# Mutating a minibinder against a Nocardia protein

The target is a pyridoxamine 5'-phosphate oxidase family protein from Nocardia: MPESLRWLAGAPFGRVVFTENALPAVRPMYHLVDDDRVVIHGQLGSVLPRGHEQVVTYAADEIDPTTRLGWLVTVTGLAGPVTDPAEIERYQSLLNRLIPLPHDQVIRISCEFVAGIELVSSTLPRAAD

The starting minibinder has 63 residues: SNEAIIAELDAMLEFIQEAEAKGGKDRKIKVALDLGGNYLESTDDKEMIAFLEEQKRKAEALQ

The predicted pose of the binder on its target:
């Protein structure tokens, strides 16, 4: 498991970027990371309007605006509906603790390209500092 | 699709090349990349660029 997916798992909020009617669309999302996949609400079918798979990018970050240090993760991969009833029920229960959208579609994103960037300080305190 | 992957690879290359050119001394960039099971964790800009260029060439060849 790349370290970047662990950062993503620790931050429950991000955004999905996808194409809707030949235009870019961005939706804020609460998410889970499970079995190296990103799991989100379908937001009343707006992300996958006909349940068809499409490639999306999911992004989350925690960059401190004062220090300008932190991390950003993007995940690009195929988004599709979760169809197994037991998985749907489990994911709906978990997602609804973050934002209650009962009976909403559950979408799972394959992590085909995971890109994590960490901005860290290169200046460490010296023993005299 | 390969188009989305190539776009993300291009964005990463541009970001790293600009950060290298501007040379900020007080911050380092660390990447953790996974593309279809091809892994890289690095703080070395040259290593990052070489990896991303190779993955881009592979993705373009599949189109």
């Amino acid at each position: 498991m790349p370290e970047s997916l662990r950062w993503l798992a620790g931050a429950p909020f991000g955004r999905v970027v996808f194409t809707e009617n030949a235009l870019p669309a961005v939706r804020p999302m609460y998410h889970l990371v499970d079995d190296d996949r990103v799991v989100i609400h379908g937001q009343l079918g707006s992300v996958l309007p006909r349940g068809h798979e499409q490639v999306v990018t999911y992004a989350a970050d925690e960059i401190d605006p004062t220090t300008r240090l932190g991390w950003l993760v993007t995940v690009t991969g195929l988004a599709g509906p979760v169809t197994d009833p037991a998985e749907i029920e489990r994911y709906q229960s978990l997602l609804n603790r973050l934002i209650p959208l009962p009976h909403d579609q559950v979408i799972r994103i394959s992590c085909e390209f995971v890109a994590g960037i960490e901005l860290v300080s290169s200046t460490l305190p010296r023993a005299a500092d | 699709s390969n188009e989305a992957i190539i776009a993300e690879l291009d964005a990463m290359l541009e970001f790293i090349q600009e950060a290298e050119a501007k040379g900020g001394k007080d911050r380092k960039i660390k990447v953790a990349l996974d593309l279809g099971g091809n892994y890289l964790e690095s703080t070395d800009d040259k290593e990052m660029i070489a990896f991303l260029e190779e993955q881009k060439r592979k993705a373009e060849a599949l189109q």

The binder's first strand pairs with the target through backbone hydrogen bonds along E112 to S122, while its first helix lies over target F113 and I117. Target E3, S4 and W7 sit on a neighbouring helix, and R68 and L69 on another strand.

All structures and binding outcomes here come from computation, not measurement. Each variant is compared with the template, the best design so far.

## A32I

Binder A32, in the first strand, pairs its backbone with target G116. How does A32I change predicted binding?

It erodes it, and no reliable pose emerges. Isoleucine branches right beside the backbone, which may crowd the paired strands.

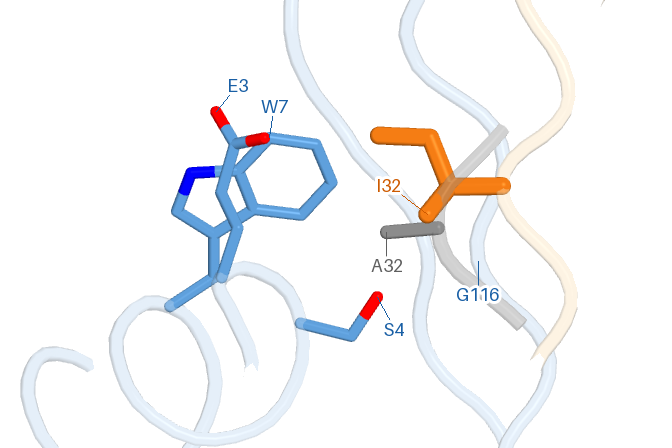
A32I near target E3, S4, W7 and G116, with the old side chain gray, the new one orange and target residues blue. These views use one predicted model apiece and draw its polar contacts as dashes; some don't hold up in repeat predictions, and the text doesn't count them.

## I5L, E8A, L9P and D34A

In the binder's helix, I5 touches target T76 and E112, while E8 and L9 touch F113. Binder D34 meets target P2 and pairs with V114. Is it true that this variant and the template are predicted to bind about equally?

No, the variant does far worse and cannot be placed confidently. Helix-breaking proline is a likely culprit, though its effect is not isolated.

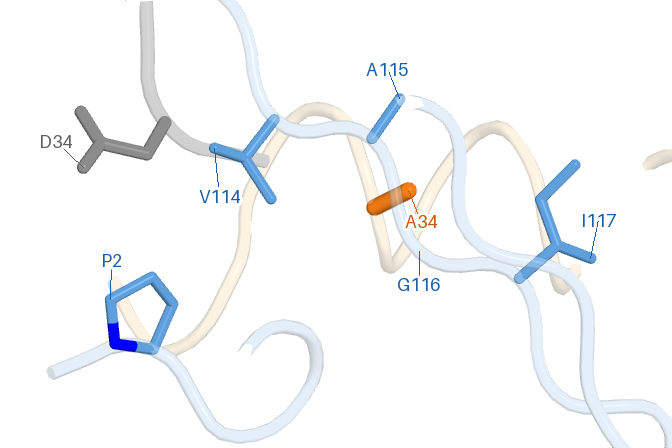
D34A near target P2 and V114 to I117, with the variant laid onto the template's pose.

## M12L and K28I

Binder M12 rests on target I117, and the backbone of binder K28 pairs with target V120. Is predicted binding worse or better with these mutations?

Far worse, with no dependable pose. The contacts do not say which mutation is responsible.

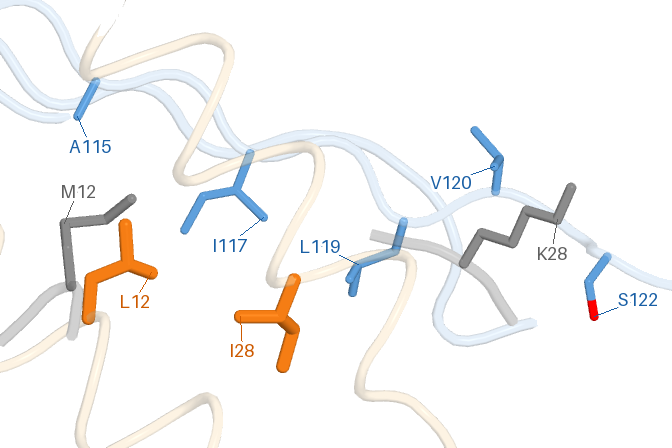
K28I and M12L near target A115, I117, V120 and S122, with the variant laid onto the template's pose.

## I5S, L9H, K28L and K30R

Binder I5 and L9 cover target T76, E112 and F113. Binder K28 and K30 pair with target V120 and E118, and K30 forms a salt bridge with target E3. What happens to predicted binding?

It falls sharply, leaving the pose uncertain. Making two hydrophobic helix positions polar could spoil their packing, although the strand changes too.

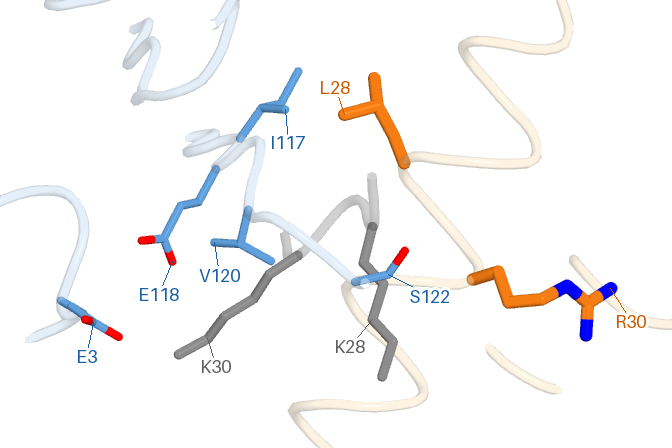
K28L and K30R near target E3, E118, V120 and S122, with the variant laid onto the template's pose.

## I5L, E8R, K25F and D34E

Binder I5, E8 and D34 meet the target around E112 to V114, and the backbone of binder K25 hydrogen-bonds to target S122. Does this variant match the template in predicted binding?

No, it does worse. With both ends of the interface altered and no trustworthy pose, the cause stays open.

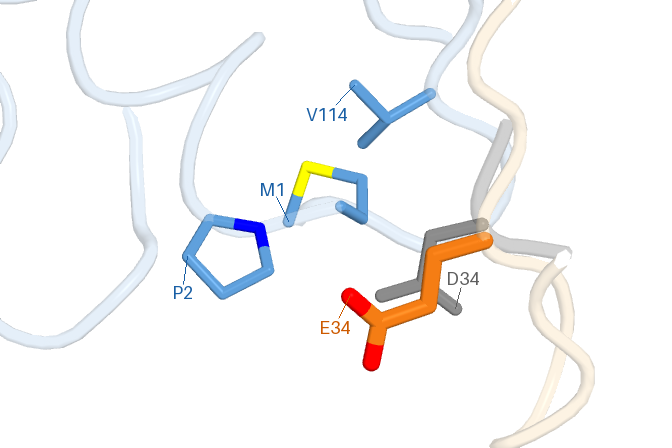
D34E beside target M1, P2 and V114.

## E8D, F15I, K25S and D26W

Binder E8 and F15 lie against target F113 and I117, respectively. The binder's loop residues K25 and D26 hold target S122 through their backbones. Is binding expected to be worse or better?

Worse, without a settled pose. Aspartate is a poor helix former and tryptophan might distort the loop, but neither is tested alone.

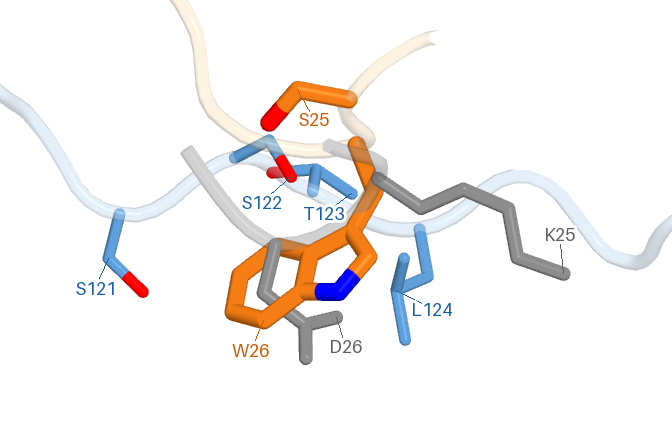
D26W and K25S beside target S121 to L124.

## V31L

Binder V31, in the first strand, only grazes target G116. How does V31L affect predicted binding?

It leaves it about as is, so the template stays. Leucine reaches target I117, and binder A32 gains a hydrogen bond to target S4. Binder R27 also nears the like-charged target R68, perhaps offsetting those gains.

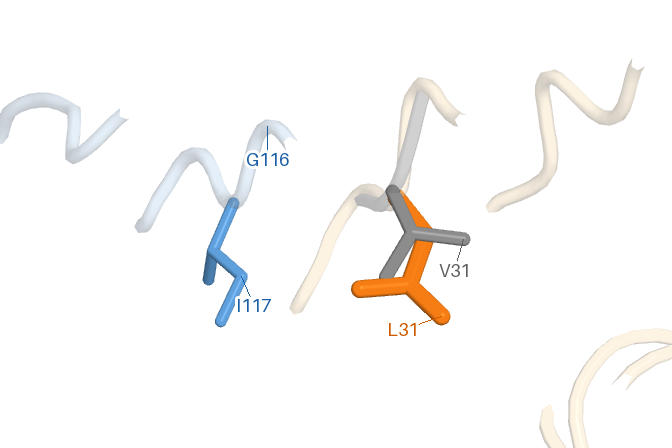
V31L beside target G116 and I117.

## D26L

Binder D26 hydrogen-bonds to target S122 through its backbone. Is the leucine variant predicted to bind about as well as the template?

No, it binds worse in the model and has no reliable pose. Aspartate often stabilizes turns, so it may shape this loop in a way that large hydrophobic residues cannot.

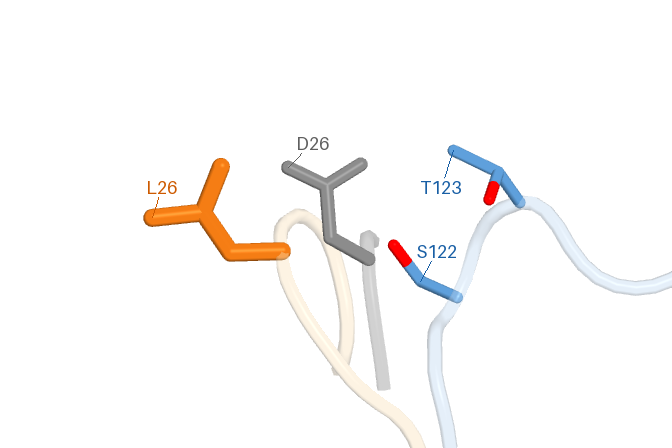
D26L beside target S122 and T123.

## A32L

Binder A32 sits in the paired strand, opposite target G116. Is predicted binding worse or better with leucine here?

Worse, and the binder cannot be confidently placed. Like isoleucine, leucine is branched, suggesting that a forked side chain fits this spot poorly.

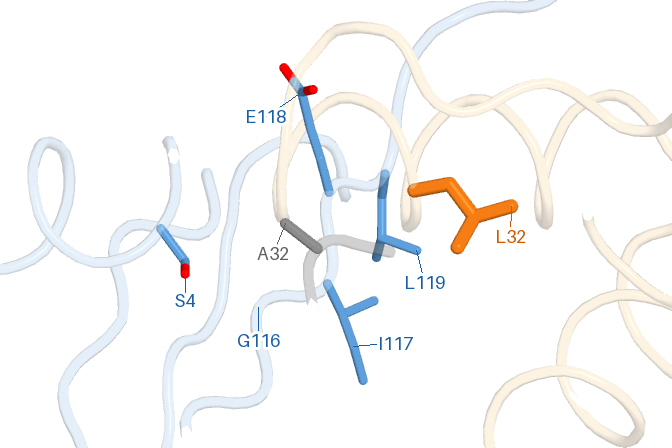
A32L near target S4 and G116 to L119, with the variant laid onto the template's pose.

## L9K

Binder L9 presses against the ring of target F113. What does L9K do to predicted binding?

It erodes it severely, and no clear pose remains. A charge is probably costly in this hydrophobic contact, consistent with the poor showing of the variants carrying histidine or proline here.

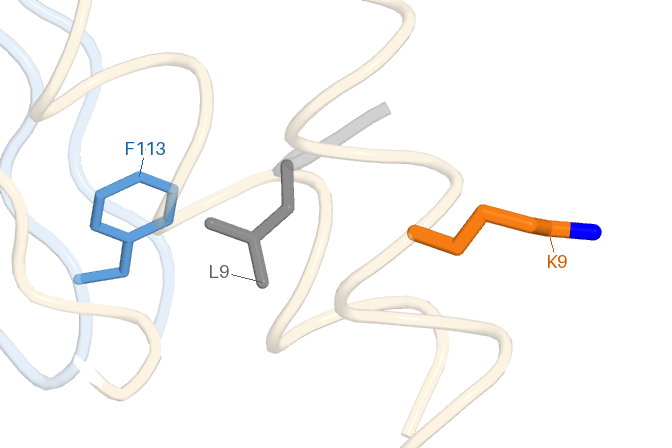
L9K beside target F113, with the variant laid onto the template's pose.

## M12L, G24E, K30R and V31L

Binder M12 touches target I117, G24 has no steady partner, and V31 brushes target G116. Binder K30 forms a salt bridge with target E3. Are variant and template about equal in predicted binding?

No, the variant does far better and becomes the template. Binder E24 forms a salt bridge with target R68, and binder R30 bridges to both target E3 and E118. L12 keeps the contact with target I117, which L31 only skims.

Elsewhere, binder E8 gains a hydrogen bond to target T74 and binder F15 reaches target L119. Binder D26 loses some of its bonding to target S122, and binder R27 approaches the positive R68. Better charge pairing plausibly drives the gain, but no mutation can claim it alone. M12L and K30R both appeared in earlier losing variants, so a group's result need not apply to each member.

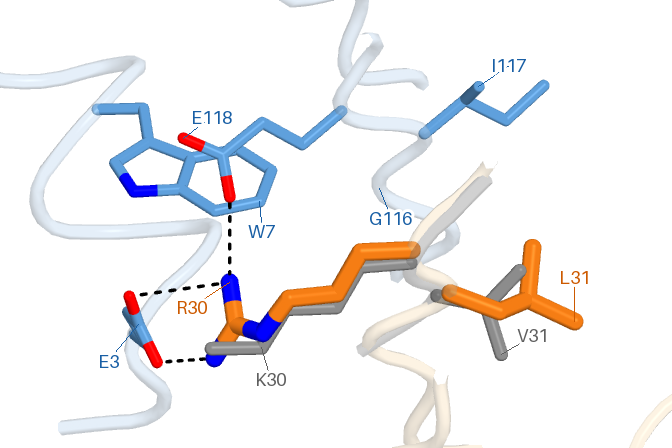
K30R and V31L near target E3, W7, G116, I117 and E118.

## L33A

Binder L33, in the first strand, rests on target A115. Is predicted binding worse or better with alanine?

Better, and L33A joins the template. Alanine makes only glancing contact with target F113, V114 and A115. The smaller side chain may let the binder's helix and strand settle more comfortably around this patch.

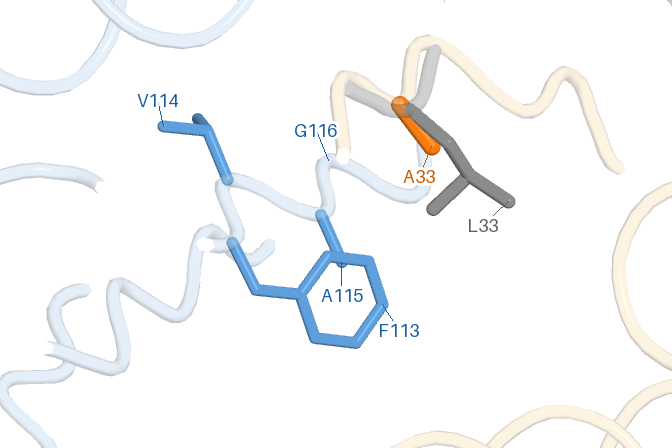
L33A beside target F113 to G116.

## I5L and Y39D

Binder I5 now lies against target E112 and F113, while Y39, in the binder's second strand, brushes target E3. How does predicted binding respond?

It drops steeply, with no dependable pose. Aspartate could repel target E3 or unsettle the binder's fold. Every variant with I5L has also lost ground, so either mutation may contribute.

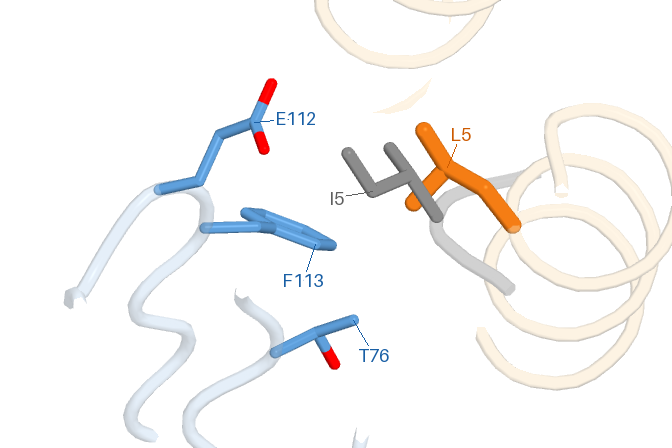
I5L near target T76, E112 and F113, with the variant laid onto the template's pose.

## L12M and R30H

Binder L12 covers target F113, A115 and I117. Binder R30 lies against target W7, forms salt bridges with E3 and E118, and pairs with the E118 backbone. Is predicted binding about the same after these mutations?

No, it is far worse. M12 no longer reaches target I117. H30 still touches target W7 and hydrogen-bonds to E118, but the salt bridges and its backbone pairing are gone. A short, mostly neutral histidine probably suits this acidic patch poorly, though L12M may share the blame.

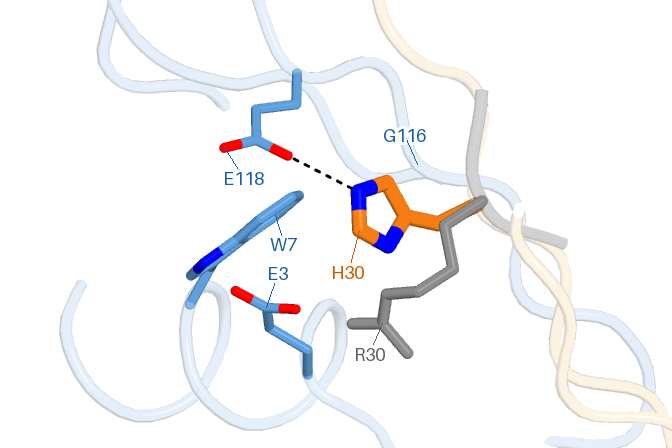
R30H near target E3, W7, G116 and E118, with the old binder laid onto the new pose.

## E8M, L12I, D34Q and G36E

Binder E8 hydrogen-bonds to target T74 and touches F113, and binder L12 spans target F113, A115 and I117. Binder D34 and G36 pair with target V114 and E112. Is binding expected to be worse or better?

Far worse, and the pose is uncertain. Methionine cannot replace the glutamate's hydrogen bonding, and G36E puts an acid near target E112. Either could matter, as could the other mutations.

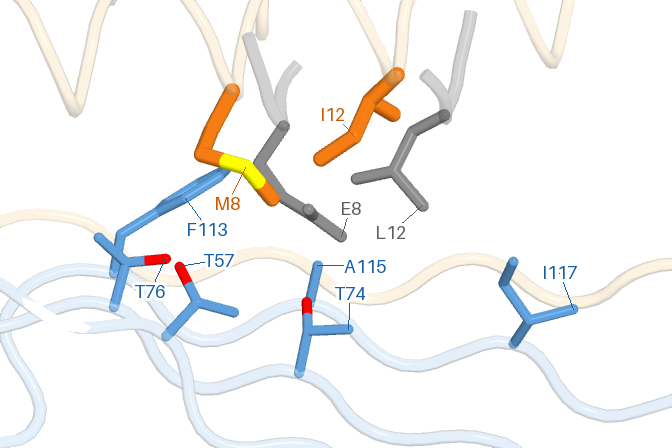
E8M and L12I near target T74, F113, A115 and I117.

## I5V, K28E, A33W and L35W

Binder I5 and L35 both touch target E112 and F113, and binder A33 skims target F113 to A115. Binder K28 pairs with target V120 and touches S122. How does predicted binding change?

It weakens greatly. V5 and W35 keep target F113 but lose E112, W33 presses on F113 and A115, and E28 keeps only its backbone pairing. Binder L9 leaves target F113, while binder A32 and G36 lose their hydrogen bonds to target S4 and E112. The bulky tryptophans may wedge the interface open, which would fit the benefit of shrinking position 33.

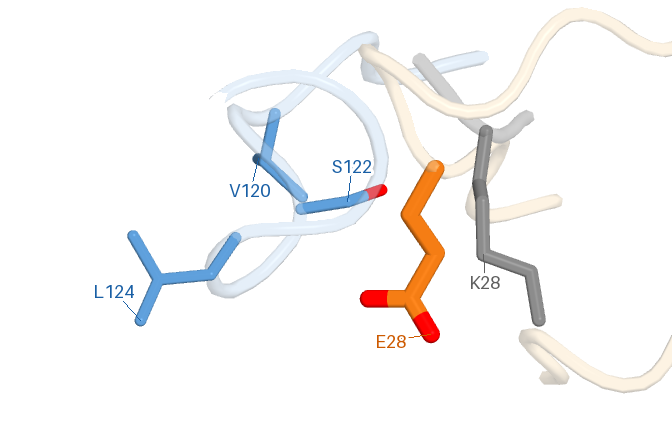
K28E beside target V120, S122 and L124.

## I5V, R27H, R30F and L35F

Binder I5 and L35 meet target E112 and F113. Binder R27 hydrogen-bonds to the backbone of target R68 and lies along L69 and L119, while binder R30 bridges target E3 and E118. Does this variant keep level with the template in predicted binding?

No, it falls far behind and lacks a reliable pose. Phenylalanine cannot form salt bridges and histidine lacks arginine's reach, both plausible costs that cannot be separated from the other changes.

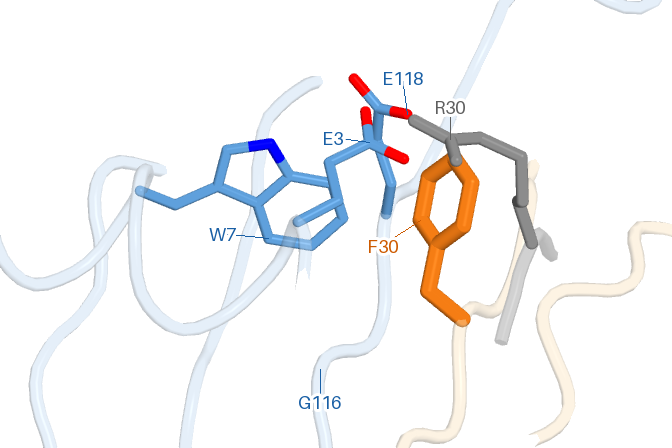
R30F near target E3, W7, G116 and E118, with the variant laid onto the template's pose.

## Q17E and A32M

Binder Q17, in the first helix, has no lasting target contact. The backbone of binder A32 hydrogen-bonds to target S4 and G116. Is predicted binding worse or better with these mutations?

Better, and both enter the template. M32 keeps the pairing with target G116 and lies against E3 and W7, giving up the bond to S4. E17 still has no steady partner, while binder I5 loses contact with target F113 and binder D34 with target P2.

Unbranched, flexible methionine may reach the target's helix where isoleucine and leucine fit poorly. However, those were tried on an earlier template, and Q17E may help indirectly.

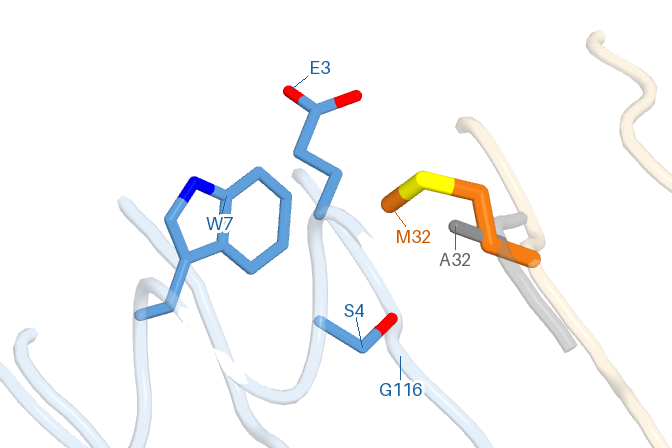
A32M near target E3, S4, W7 and G116.

## The resulting design

The best design overall carries M12L, Q17E, G24E, K30R, V31L, A32M and L33A. It is predicted to bind far better than the starting design, with a confidently modelled interface.

Its sequence is: SNEAIIAELDALLEFIEEAEAKGEKDRKIRLMADLGGNYLESTDDKEMIAFLEEQKRKAEALQ

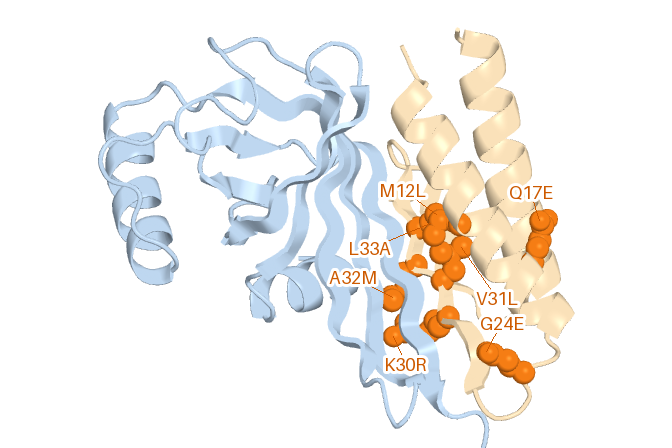
The whole final complex, with the target pale blue, the binder pale orange and side chains that differ from the start as orange spheres.

## What this target wants

The predictions favor a binder whose backbone pairs with target S122, V120, E118, G116, V114 and E112, through binder positions 26, 28, 30, 32, 34 and 36. Over that strand, they favor hydrophobic cover: binder L9, L12 and L35 around target F113, with L12 and F15 on I117 and F15 reaching L119. Position 33 does best small.

They also favor complementary charges, with binder R30 between target E3 and E118 and binder E24 facing target R68, although these arrived together. The best design keeps R27 along target L69 and L119 and uses methionine at 32 to reach target W7.

The clearest things to avoid, each computed to weaken binding alone, are lysine at binder position 9, leucine in place of D26, and branched isoleucine or leucine at 32. Combined mutations suggest, less firmly, avoiding large aromatics at 33 and 35 and keeping the positive charge at 30.